Mutating a nanobody against a bacterial four helix bundle protein

Target sequence: MQNHNSNFKIDFYKRLIKFSISVIYFCNDIRKDRNLWSVADQLIRSATSIGANIIEAKAASSKLDFLKYFQIALKSANETKYWLIIVKETCPNLLQKADQILKEAEEITKIISSAILTMKGKKKL

Starting nanobody, numbered sequentially along the chain: EVQLVESGGGLVQAGGSLRLSCAASGRTRSIGFMGWFRQAPGKERTFVARIIWVDGRTYYADSVKGRFTISRDNAKNTVYLQMNSLKPEDTAIYYCAAGPLFDYEGDYYYWGQGTQVTVSS

Folding the sequences together gives this model.
Amino acid sequence: MQNHNSNFKIDFYKRLIKFSISVIYFCNDIRKDRNLWSVADQLIRSATSIGANIIEAKAASSKLDFLKYFQIALKSANETKYWLIIVKETCPNLLQKADQILKEAEEITKIISSAILTMKGKKKL
Amino acid sequence: EVQLVESGGGLVQAGGSLRLSCAASGRTRSIGFMGWFRQAPGKERTFVARIIWVDGRTYYADSVKGRFTISRDNAKNTVYLQMNSLKPEDTAIYYCAAGPLFDYEGDYYYWGQGTQVTVSS
């Protein structure tokens, strides 16, 4: 394998870490409202799961396992967007921050979705 | 399968410019990126530039940053490499490449035939 994709992959792994960290810090703001403590916990869990599953795919033992980790990451990305929408609709003072994070979640989702589709698009045995 | 056809190579003086094209056809749904590699005589094929199909993000080898620009035409499934300020060390066969964004087995499944670029001093 030529090492041409390592820059993209490394950049993407770093992007996922940065995304997780941004959600963790954002949840400090969300937790100022006691009614949203459970939402903050769910948001952190789903957001950090995205990157965790993409990293675990690096150690996959089969093509099917590799794809499965990406599918789990996609599901976690969609769940993350859902919780961000909930925060957006319930906390007007957090609207701008929630929108910024939601836009990044959408970009991450597009990349993971595209990766899954291109893996499935290969004619395979 | 995906077929890649390069064009635009040739002979140019140092300091000059060339624009390479690569058209993709076939099962293009499997393409997550397209890009360019080059191979000088007696050397290994090396990365030049890549564009990520889903979002248009670009990546360049350090040796070509600022001089080469990769771009795309989604409607034609075509990628371009604008090469400016060419140097004799840019002399190589330039290969178009395409593959998925992530894959268990590797990133390169499709290669073009190559087009010669020769930069004279």

All structures and binding changes here were computed by a predictive model, and none was measured.

The binder bearing L101D+Y108F was predicted to fall far below the starting design, our first incumbent, and could not be placed reliably on the target. In CDR3, L101 had rested against target F8, S114 and A115, and Y108 against target H4. Burying a carboxylate in that largely nonpolar patch probably cost more than removing a tyrosine hydroxyl.

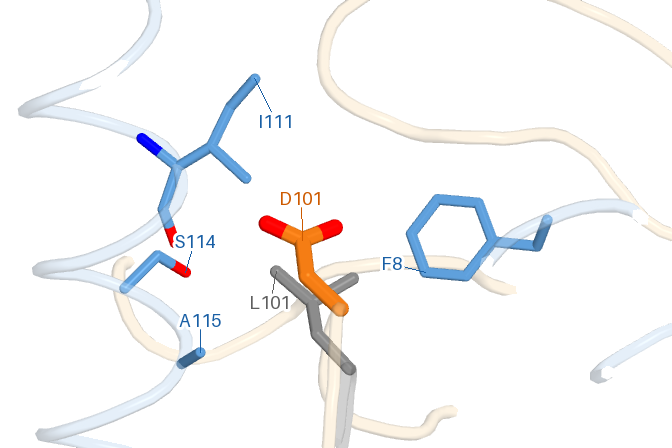
L101D near target F8, I111, S114 and A115, with the old side chain gray, the new one orange and target residues blue. Each close-up shows one of several predicted models, with close polar atoms joined by dashes; the text follows the consensus of the predictions, so the two can differ.

With L101F+F102W, modelled binding was much worse, and the pose was again uncertain. The binder's F102 had nestled among target F8, K9, F12, F66, F70 and A115. Enlarging two neighboring side chains may have overfilled this aromatic pocket and its rim.

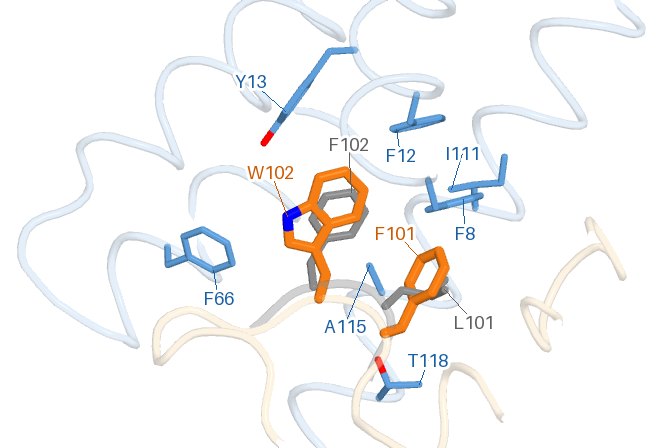
L101F+F102W with target F8, F12, Y13, F66 and A115.

The predicted effect of I31S+F33Q was a large loss, with no dependable pose. In CDR1, I31 had only grazed target T118, while F33 lay against target N5. Both replacements were more polar, and may have removed support for the loop as well as contact surface.

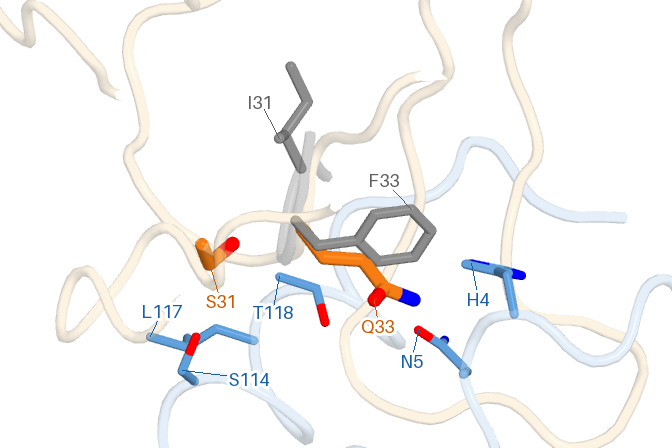
I31S+F33Q laid onto the incumbent's pose, near target H4, N5 and T118.

Per the model, binding after F102S+Y109W moved sharply downward, and the docking became unclear. Serine could hardly fill the target's phenylalanine-lined pocket, which seems the likelier cause, although the binder's Y109 had also touched target K122.

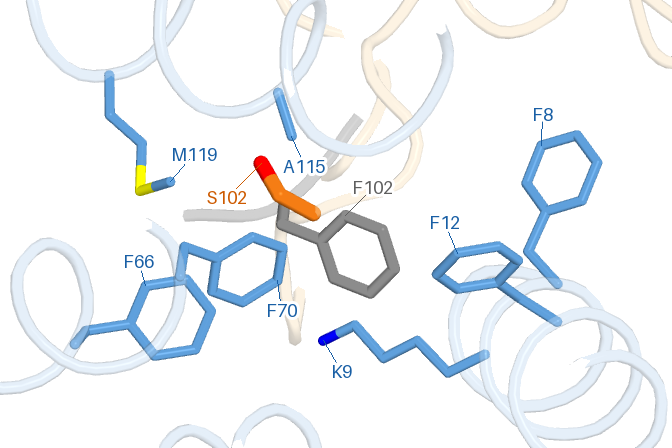
F102S with target F8, F12, F66 and F70.

V54I+D103G greatly lowered predicted affinity and left no trustworthy pose. V54, in CDR2, had fitted against target K110, I111 and S114, where isoleucine might be crowded. Glycine removed the salt bridge from binder D103 to target K122 and may have loosened CDR3.

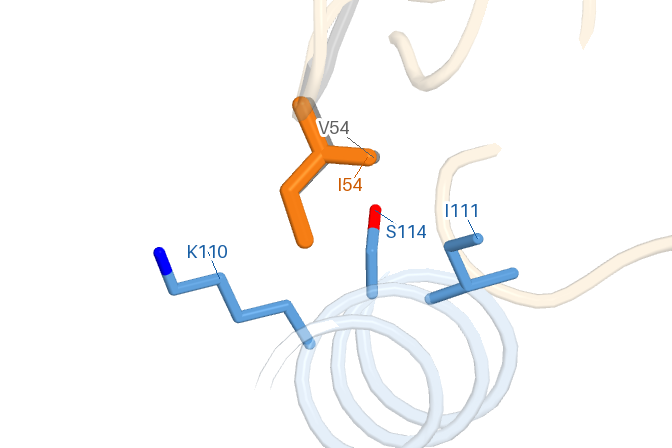
V54I laid onto the incumbent's pose, beside target K110, I111 and S114.

The binder carrying L101N+F102V badly underperformed the incumbent in the prediction, without settling on a site. Asparagine put a polar amide where leucine had met target F8, and valine, though hydrophobic, presumably lacked the reach of a phenyl ring.

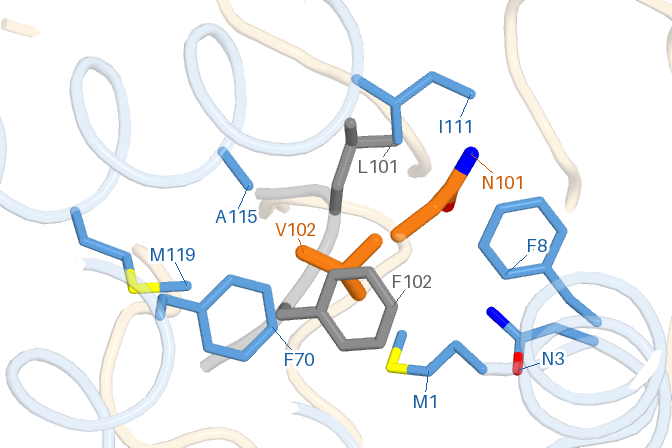
L101N+F102V with target F8, F70, I111 and A115.

The R27L+D107L variant was expected to bind far worse, and its placement was doubtful. R27, in CDR1, had merely brushed target G121 and K122. D107, in CDR3, had hydrogen bonded to target N5 and paired with target K9, and leucine could do neither.

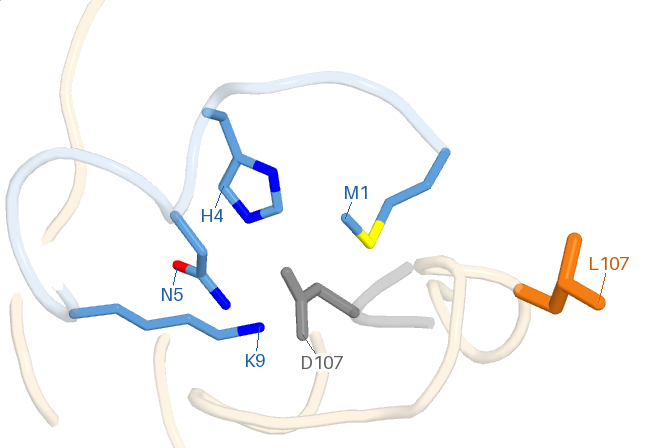
D107L laid onto the incumbent's pose, near target H4, N5 and K9.

For S30T+P100Y, computed engagement was reduced and the pose unresolved. Binder S30 had leaned on target K122, while P100 lightly touched target N5, T118 and K122. Trading a rigid proline for a bulky ring might have disturbed the presentation of binder L101 and F102.

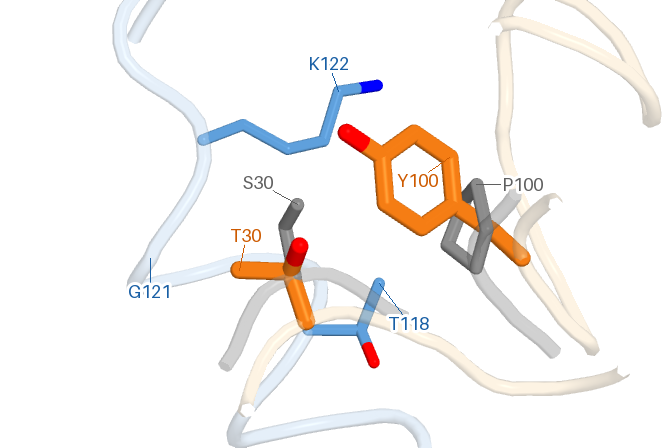
S30T+P100Y with target T118, G121 and K122.

After D107E+Y108P, predicted binding moved downward, with no convincing arrangement of the complex. Glutamate kept the charge that had paired with target K9 but extended its reach. Proline removed the ring against target H4 and constrained the CDR3 backbone. Either could have been responsible.

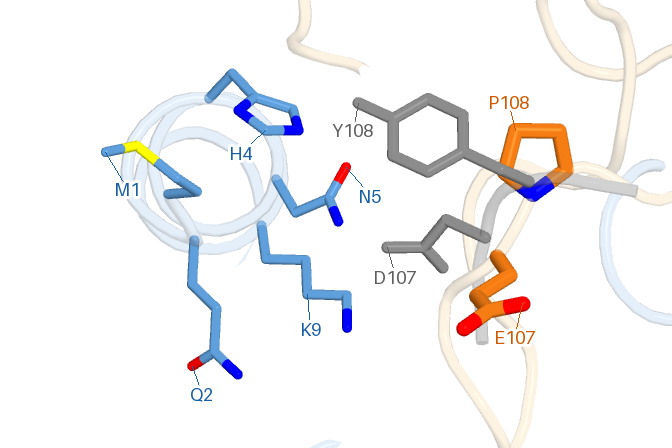
D107E+Y108P with target H4, N5 and K9.

Y59I+F102E cut modelled affinity severely, and the binder's position became uncertain. Y59, in CDR2, had covered target N7, F8 and D11, a span too broad for isoleucine. Glutamate at binder position 102 offered a charge to a hydrophobic pocket, probably a costly exchange.

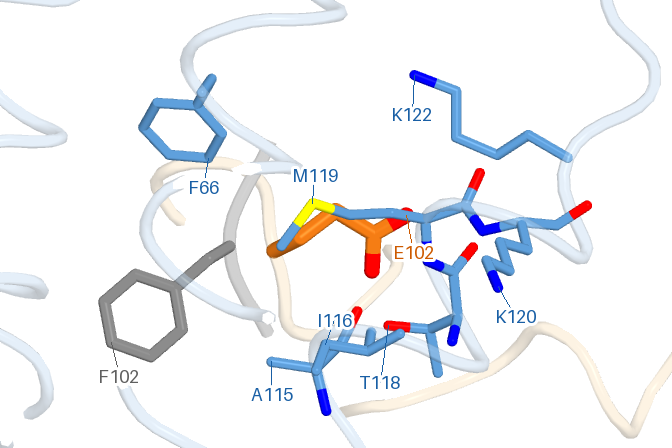
F102E laid onto the incumbent's pose, near target F66, A115 and M119.

The binder bearing L101F+Y108E was predicted to underperform the incumbent. It did dock, though in a shifted pose. F101 kept target F8 but exchanged S114 and A115 for F12 and I111, while E108 lost target H4. Binder D55 gained a salt bridge to target R15, but binder F37 and R50 no longer rested on H4. The larger ring may have displaced the binder.

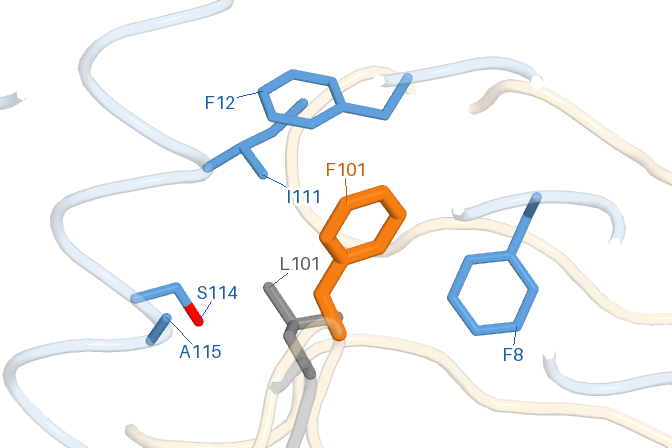
L101F with target F8, F12, I111, S114 and A115.

The S30R+Y108D variant was predicted to bind better and became the incumbent. Where serine had touched target K122, R30 reached K120 and G121 and hydrogen bonded to the K120 backbone. D108 gave up target H4 and only skimmed K122, so tyrosine was evidently dispensable here. Elsewhere, binder L101 gained contact with target I111 and a backbone hydrogen bond to T118, and binder D103 paired with target K9, although binder Y104 lost its hydrogen bond to target S61. Arginine's reach plausibly helped, but neither mutation was tested alone.

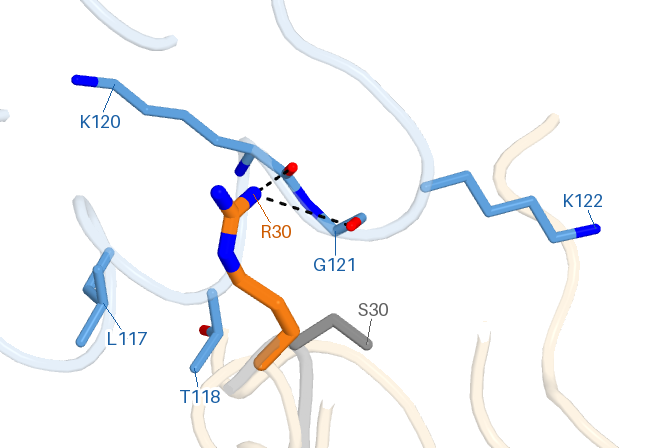
S30R with target T118, K120, G121 and K122.

Computed engagement improved with F33Y+R57S, and both mutations were carried forward. F33 had no stable contact in the incumbent, whereas Y33 lay against target H4 and N5 and hydrogen bonded to H4, keeping a ring while adding a polar group. In CDR2, serine removed a positive charge from beside target R15, probably easing repulsion, and just grazed target F8. Binder R50 also gained a hydrogen bond to target N7, and binder F102 reached target Y13.

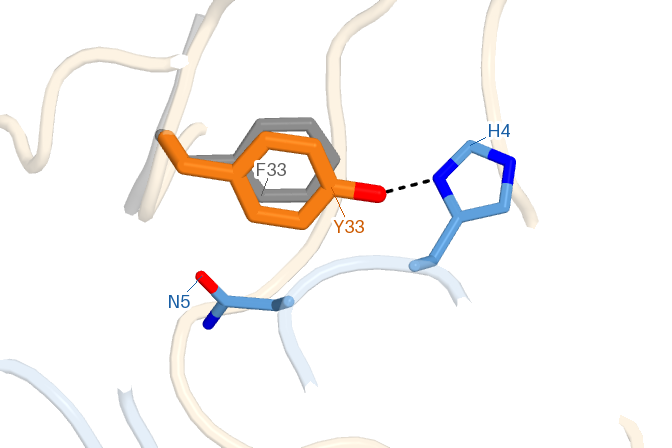
F33Y with target H4 and N5.

Per the model, binding after G32D+S57A dropped steeply. G32, in CDR1, had scarcely met target T118, and aspartate made hydrogen bonds to both S114 and T118. Yet the pose shifted, binder R50 and Y59 lost their hydrogen bonds to target N7 and D11, and binder D55 approached the like charge of target E107. A57 lost the faint contact with target F8. Making room for aspartate may have cost more than its new bonds repaid.

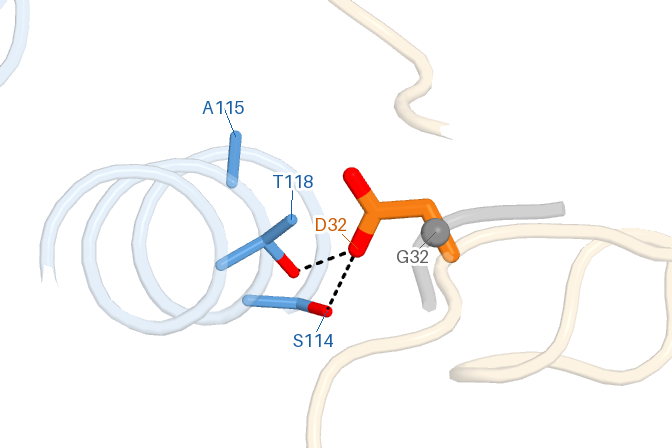
G32D with target S114, A115 and T118.

R50N+E105P raised predicted affinity and was kept. In CDR2, R50 had touched target N5 and hydrogen bonded to N7 and the N3 backbone. The shorter N50 bonded instead to N5 and the H4 backbone, and a neutral amide may suit this polar loop better. Binder position 105 had no persistent target contact before or after, so any contribution from proline, perhaps by stiffening CDR3, was indirect.

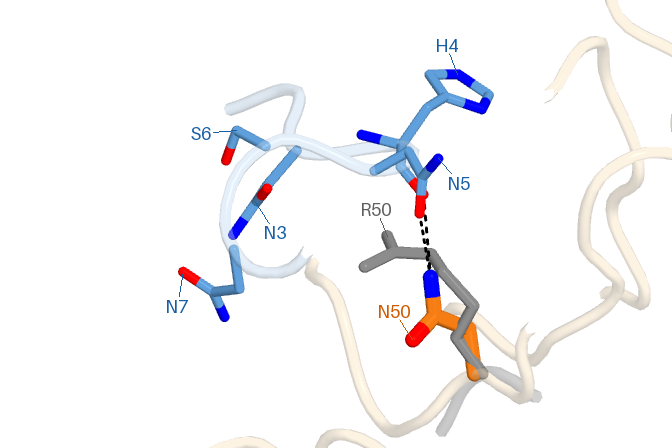
R50N with target N3, H4, N5 and N7.

That design was the best overall. It carried S30R+F33Y+R50N+R57S+E105P+Y108D, had a confidently modelled interface, and was predicted to bind far better than the start.

Final sequence: EVQLVESGGGLVQAGGSLRLSCAASGRTRRIGYMGWFRQAPGKERTFVANIIWVDGSTYYADSVKGRFTISRDNAKNTVYLQMNSLKPEDTAIYYCAAGPLFDYPGDDYYWGQGTQVTVSS

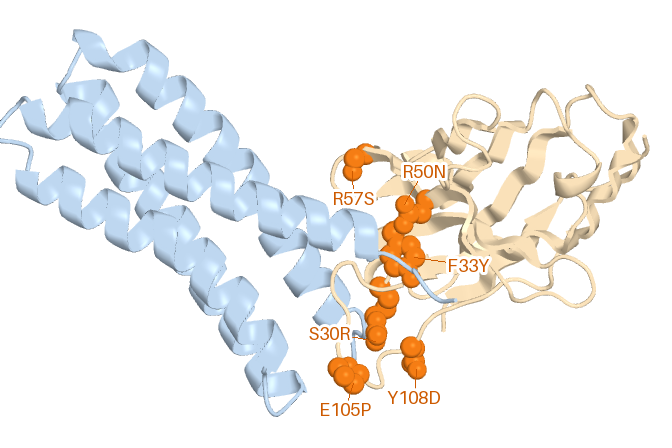
The final complex, with the target pale blue, the binder pale orange and the mutated side chains as orange spheres.

The predictions favored a hydrophobic core of binder L101 and F102, with leucine against target F8, S114 and A115 and phenylalanine in the pocket lined by F8, F12, Y13, F66 and F70. Around it, binder V54 met target I111, Y59 covered N7 and F8, and Y104 lay against S62, K63 and F66. The target's H4 and N5 appeared to prefer neutral hydrogen-bonding partners, supplied by binder Y33 and N50. Binder D103 and D107 finished paired with target K9 and K63, while a long side chain at binder position 30 reached target G121.

The predictions argued against changing the size or polarity of binder positions 101 and 102, removing those aspartates, replacing G32 or P100 with something bulkier, or placing a positive charge beside target R15. Every step paired two mutations, so these preferences remain inferences.